Client: A lone tyrosine stands amid a largely helical site on my target, an oxidoreductase from Baoshanvirus. What suits the surface around it?

The target sequence: MEELKSLKEVEVEKDSQDNLILFISQNNCGKCTVLEFGIPSYMDALELDIPVAHINIDDLEEGRELAEDYYELTSTPTLIAYKKGEQVGRQNSVEGIQQLDALVKDLGISLS

The starting minibinder: QKKKISKKKFYRLIAALVGGSVAVKKGNMSFEEIFKMFQFDLDSEEDKKYSKIGLKVLKELIKNKNYNFSKKELQEELKEKLEKAIENA

A model of the two together, with the target as the first chain:
Amino acid sequence: MEELKSLKEVEVEKDSQDNLILFISQNNCGKCTVLEFGIPSYMDALELDIPVAHINIDDLEEGRELAEDYYELTSTPTLIAYKKGEQVGRQNSVEGIQQLDALVKDLGISLS
Amino acid sequence: QKKKISKKKFYRLIAALVGGSVAVKKGNMSFEEIFKMFQFDLDSEEDKKYSKIGLKVLKELIKNKNYNFSKKELQEELKEKLEKAIENA
């Protein structure tokens, strides 16, 4: 999982990757903590070679409020799938791994 | 009587334990909640069995005084020990 510190870094990463999943978290979020460590383990086990970038909005250089406005955040964890820099899927209020599975499908990648 | 764990469920078990080990330590979540996040049905006897085996293995790894695993090392240790524990159950 690529740890990013700014929205500018996210935009660079989106432009440099054919497929990208963006993981948006905040402090004091139990589900965020589970997914931060669980997603890489799950991806490795399934041999899915999809870049995952992570931002914690409480640690961003631009500040929390700008990040909330930029992504129109209503909840965390939030997962967004980009294909060639274009959003192809989004999951708000992520409750479990099935929402990651849905985004992988939105990218056109089979889960076996 | 022995059922083989499916590959998909095995991978979800590993991911739940890796992610859960950090989240439970921070006090924000229970393993029951975490297993649900990885599509374990704890009313199912099969899923309950695997979750119990997983927790037992994880607790034993954490008890190790020299437990200083990187995320990758924890995952590798869990995979090896879970395979053995499930096979012997």

Consultant: That is the target's Y42, which the binder's first helix lies across. Every structure and every effect on binding here is computed, not measured.

Client: The first mutation is K8R, at a binder lysine with no lasting hold on the target.

Consultant: It comes out ahead in the prediction and becomes the parent. R8 touches the target's S112 and takes over the salt bridge to D101 from the binder's R12. Arginine's broad charged tip may reach that acid more easily.

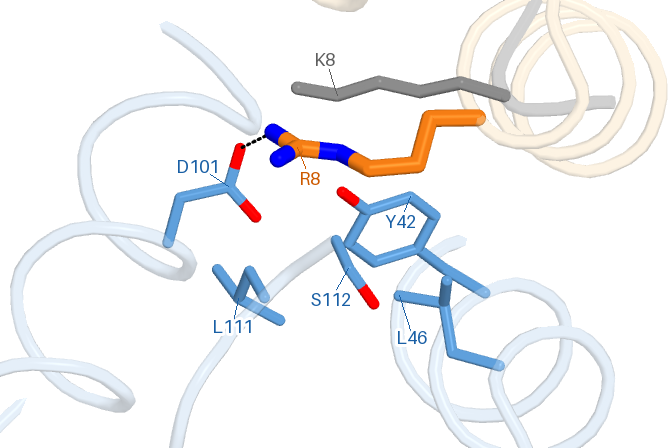
K8R (old side chain gray, new orange) near the target's D101 and S112 (blue). These views use one predicted model apiece and draw its polar contacts as dashes; the text counts only contacts that most of the models share.

Client: What about F69Y, at a loop residue that stays clear of the target?

Consultant: The prediction is level with the parent. Y69 stays clear too, so its hydroxyl has no target partner.

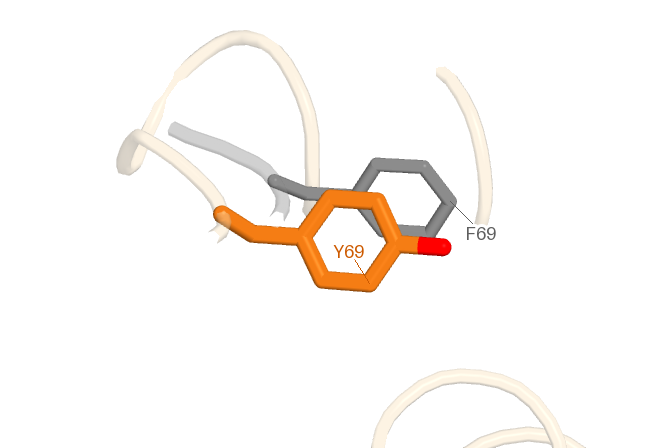
F69Y, with no target residue close enough to draw.

Client: Next are Y11K, Q39G and Q75N. Y11 rests against the target's Y42, A45 and L46, Q39 touches Q98, and Q75 hydrogen-bonds to S41.

Consultant: This design comes out far behind in the prediction. K11 and N75 keep those partners, while G39 loses Q98. A charge on a largely nonpolar patch or a floppier loop could be responsible, but neither is isolated.

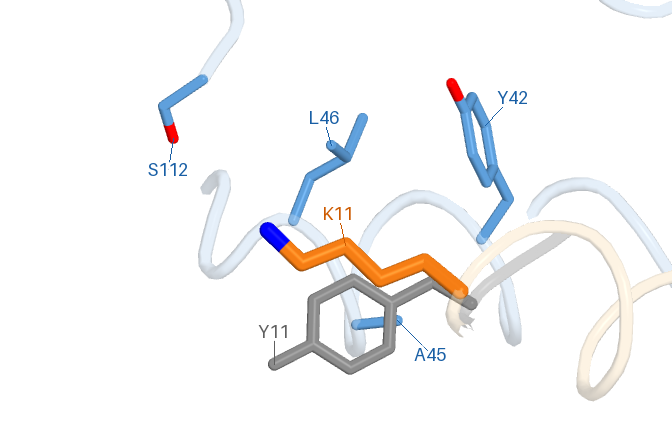
Y11K beside the target's Y42, A45 and L46.

Client: And Y11A, N28Q and S44D? Y11 covers that same patch, N28 touches the target's G30, and the binder's S44 is uninvolved.

Consultant: The prediction puts this ahead, so all three are carried forward in a new parent. A11 keeps the patch, Q28 adds a hydrogen bond to the target's T33, and residue 44 remains uninvolved. The binder's K7 now meets L46 and pairs with E47, while its K79 pairs with the target's D44. Alanine may let the helix settle closer, though the credit is shared.

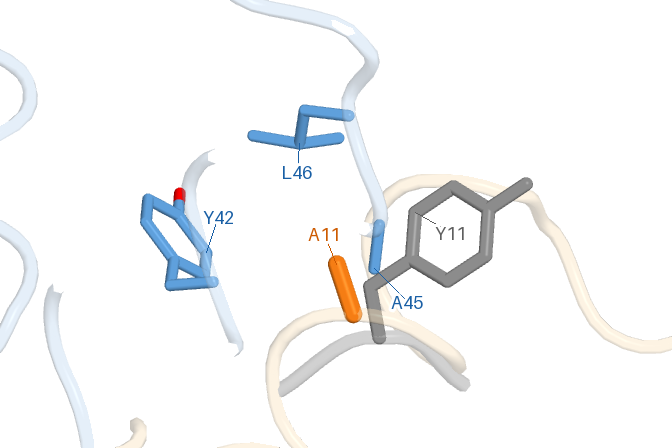
Y11A facing the target's Y42, A45 and L46.

Client: How does F69Y fare on this parent, where F69 is still off the interface?

Consultant: Again the prediction is about even, and the tyrosine finds nothing on the target.

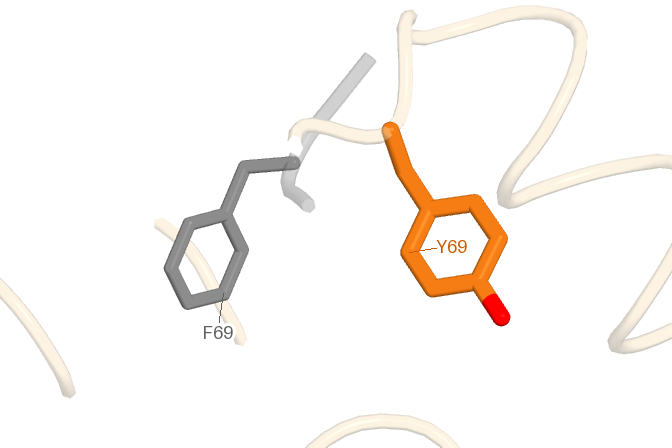
F69Y, old binder overlaid on the new pose, with no target residue nearby.

Client: Now A11Y, M37N and Q75N. A11 and Q75 hold their usual partners. M37 lies against the target's K31, V34 and L35, with a backbone hydrogen bond to I97.

Consultant: Far behind, in the prediction. N37 only grazes the target and loses the backbone bond, Y11 retains just A45, and N75 still bonds to S41. Short, polar asparagine is plausibly a poor substitute for methionine on that greasy surface, although the other mutations may contribute.

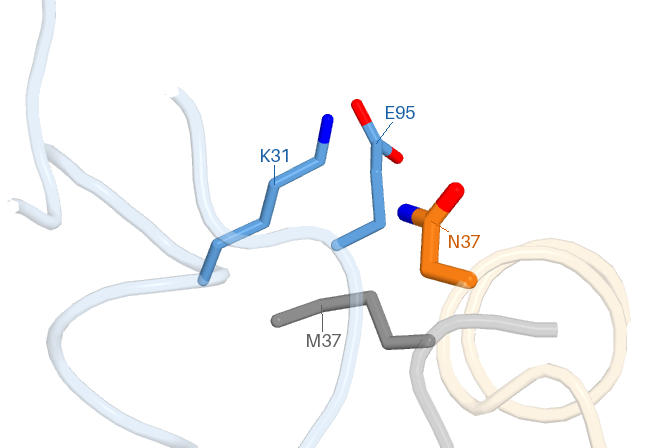
M37N near the target's K31 and E95, old binder overlaid on the new pose.

Client: What of K3L, F69Y and E77K, all at positions without stable target contact?

Consultant: They leave the prediction about where it was. None of the replacements engages the target either.

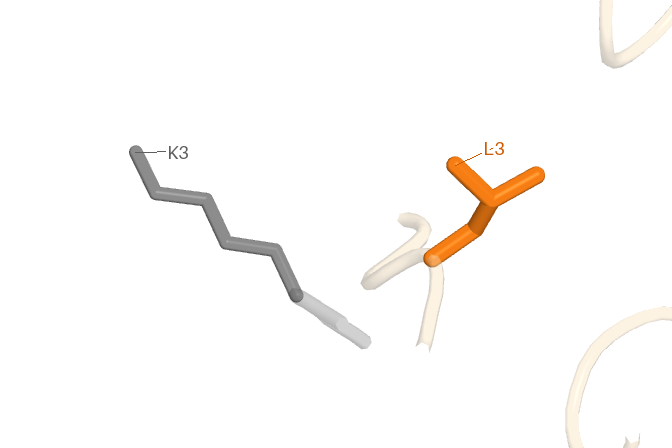
K3L, old binder overlaid on the new pose, with no target residue nearby.

Client: Then K7V, A11D and I14L. K7 touches the target's L46 and pairs with E47, A11 sits on the Y42 patch, and I14 brushes S41 and A45.

Consultant: This one comes out behind in the prediction. V7 lets go, D11 keeps only A45, and L14 skims S41. The binder's K79 also loses its salt bridge. An acid probably suits neither the nonpolar patch nor the target's nearby D44 and E47.

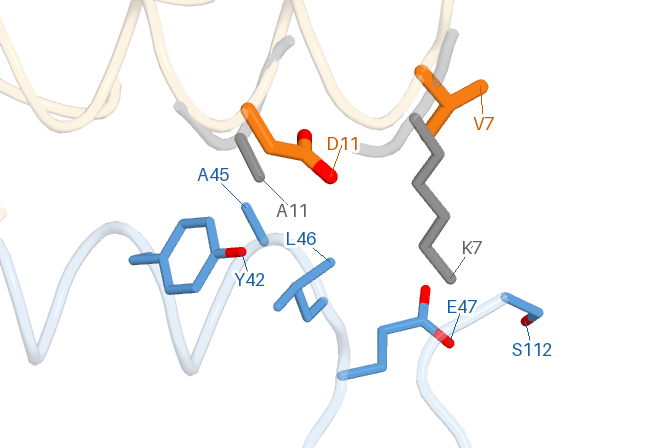
A11D and K7V by the target's Y42, A45, L46 and E47.

Client: How about K7W, K26M and I34L? K7 has that salt bridge, K26 grazes the target's T33, and I34 leans on V34.

Consultant: The design falls far behind in the prediction. W7 keeps L46 but cannot pair with E47, and M26 and L34 both lose touch. These losses may add up, and I cannot single one out.

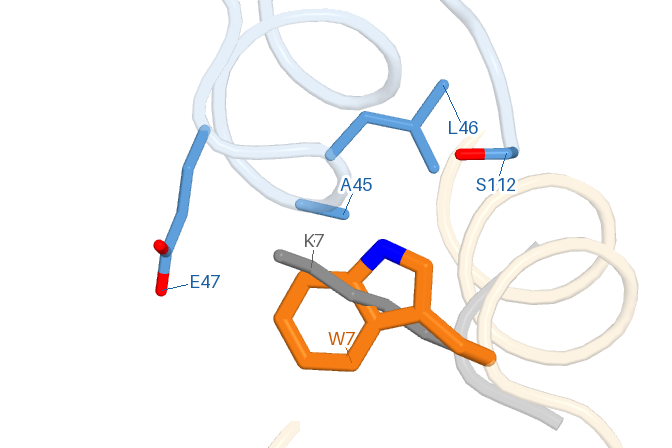
K7W near the target's L46 and E47.

Client: And F10L, where the phenylalanine doesn't engage the target?

Consultant: The prediction shows a tie. L10 doesn't engage it either, and the binder's K79 loses its salt bridge at no evident cost.

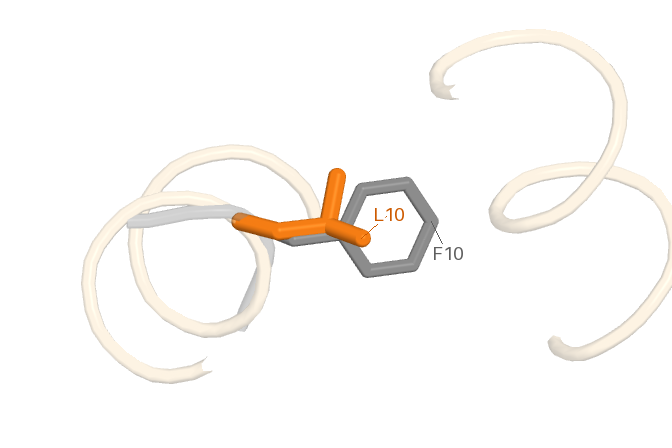
F10L, with no target residue in drawing range.

Client: K79Y replaces that very lysine, the partner of the target's D44.

Consultant: It comes out level in the prediction. Y79 rests against the target's A45 instead, so the salt bridge looks dispensable.

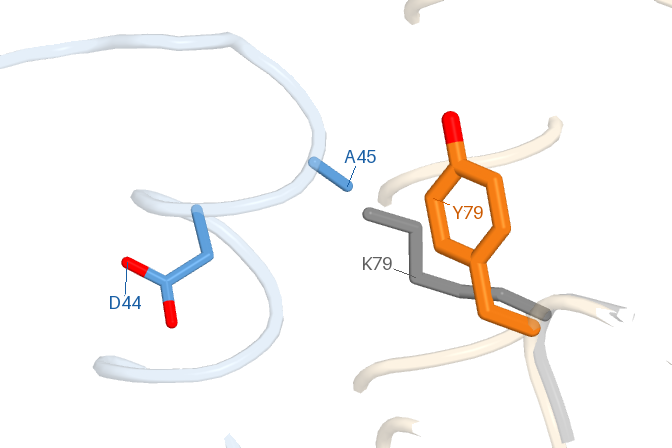
K79Y beside the target's D44 and A45.

Client: Next come A11G, R12K and I14K. A11 sits on its patch, R12 touches the target's I97, and I14 brushes S41 and A45.

Consultant: Together they draw with the parent in the prediction. G11 only skims the patch, K12 touches Y42 and I97, and K14 takes over the target's D44 from K79. The binder's Q75 loses its hydrogen bond. Gains may offset losses.

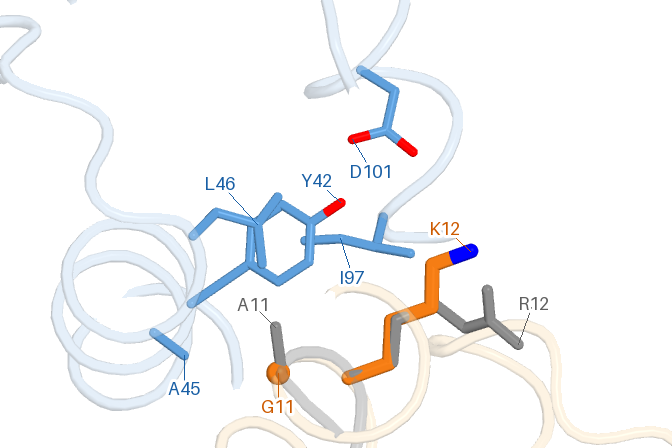
R12K and A11G near the target's Y42, A45, L46 and I97.

Client: What about R8K, I34S and E83I? R8 pairs with the target's D101 and touches L46 and L111, I34 meets V34, and E83 is uninvolved.

Consultant: The prediction hardly moves. K8 keeps only the salt bridge, S34 still touches V34, and I83 stays away, while the binder's M29, M37 and F38 gain contacts. So lysine can serve here, and the pairing with D101 may matter more than which base supplies it.

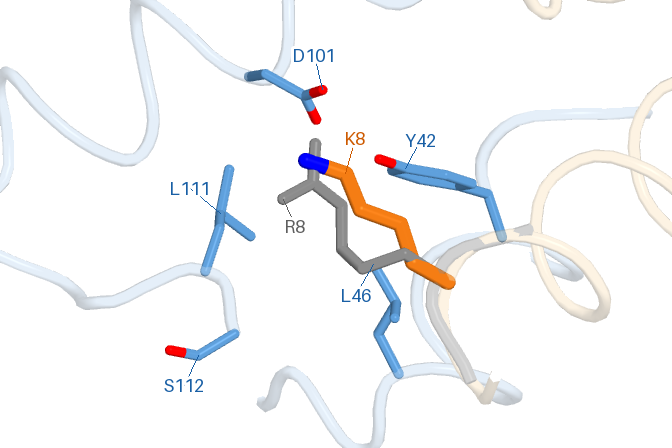
R8K near the target's L46, D101 and L111.

Client: And M29L? The methionine lies against the target's G30 and K31.

Consultant: Neither ahead nor behind in the prediction. Leucine keeps both contacts, suggesting that either nonpolar side chain will do.

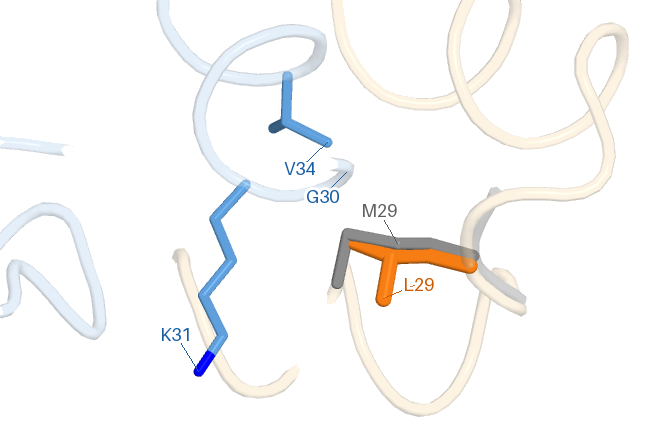
M29L by the target's G30, K31 and V34.

Client: Now G19W, A23Y and Q28Y. G19 lightly touches the target's T33, V34, F37 and G38, A23 meets T33, and Q28 touches G30 and bonds to T33.

Consultant: That comes out far behind in the prediction, with no trustworthy placement of the binder and so no contacts to interpret. Three aromatic rings probably need more room than this close approach allows.

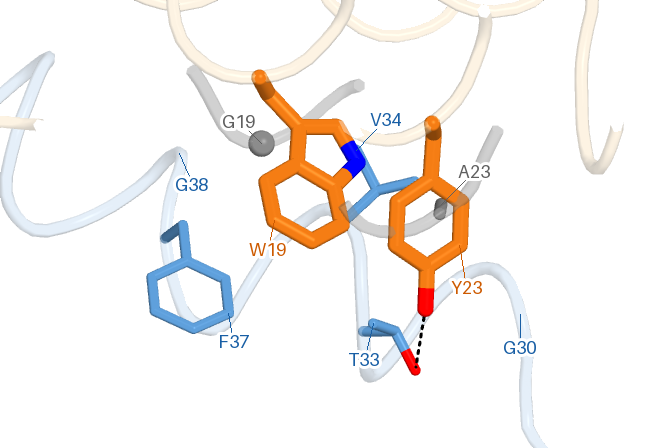
G19W and A23Y with the target's T33, V34, F37 and G38.

Client: What happens with A11W, A15Q and G19I? A11 and G19 sit as before, and A15 lies against the target's G38 and Y42.

Consultant: The prediction places it far behind. W11 trades L46 for S41, Q15 leaves its partners to hydrogen-bond with S41, and I19 touches V34 and F37. The binder's K7 loses L46 and E47. The combined bulk likely pushes the helix out of position.

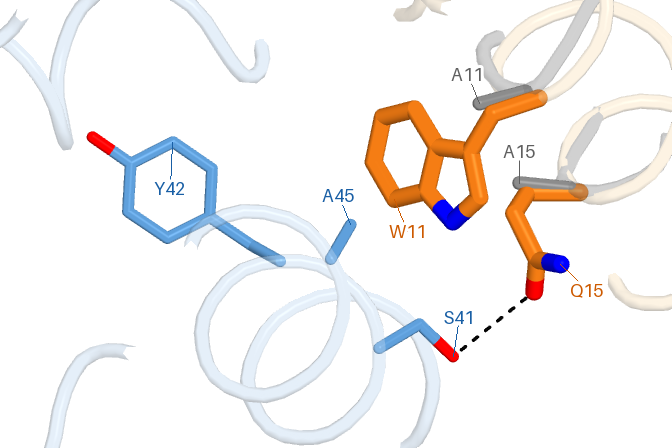
A11W and A15Q near the target's S41, Y42 and A45, old binder overlaid on the new pose.

Client: How about K7R, at the lysine that holds the target's L46 and E47?

Consultant: It runs even with the parent in the prediction. R7 still touches L46 and hydrogen-bonds to the backbone of L46 and S112, perhaps compensating for the lost salt bridge.

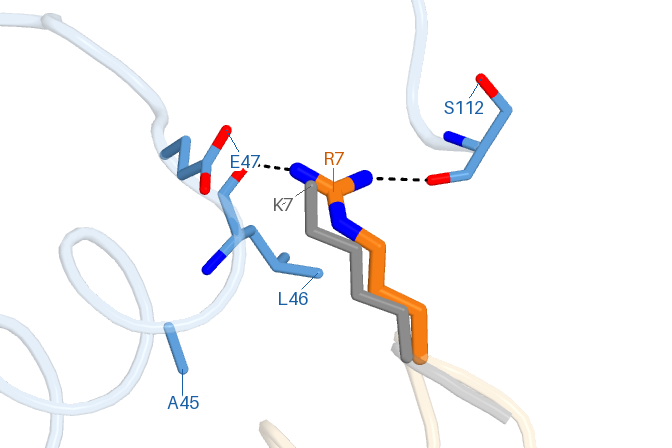
K7R among the target's L46, E47 and S112.

Client: And K7L, R12H and F38A? K7 holds L46 and E47, R12 touches I97, and F38 covers the target's V34 and I97.

Consultant: Behind the parent, in the prediction. H12 touches Y42, I97 and Q98 and hydrogen-bonds to D101, but L7 makes only glancing contact and A38 none that lasts. Losing the charge and the ring may outweigh the histidine's gains.

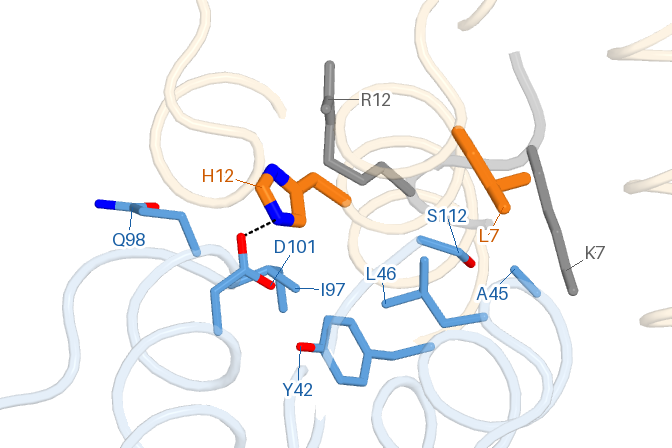
R12H and K7L near the target's Y42, L46, I97 and D101.

Client: Which design is best overall?

Consultant: The parent carrying K8R, Y11A, N28Q and S44D. It comes out far ahead of the start in the prediction, with a confidently modelled interface.

Its sequence: QKKKISKRKFARLIAALVGGSVAVKKGQMSFEEIFKMFQFDLDDEEDKKYSKIGLKVLKELIKNKNYNFSKKELQEELKEKLEKAIENA

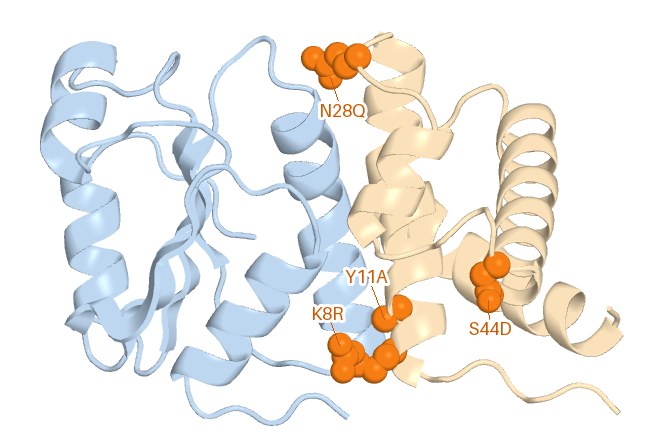
The final complex, target pale blue and binder pale orange, with mutated side chains as orange spheres.

Client: So what does this target want from a binder?

Consultant: The predictions favor small residues at binder positions 11, 15, 19 and 23, along the target helices from T33 to L46, with V18 and V22 against F37. They favor nonpolar bulk at 37 and 38, over the target's V34 and I97, and methionine or leucine at 29.

At the edge, they favor a base at 8 for the target's D101, and lysine or arginine at 7 beside L46 and E47. Glutamines at 28, 39 and 75 meet T33, Q98 and S41 in the best design. Positions 3, 10, 69, 77, 79 and 83 tolerate the replacements tried.

They disfavor crowding the small positions, a charge at 11, losing the charge at 7, and shrinking 37, 38, 39 or 75. Those warnings all come from combined mutations, so each is an inference.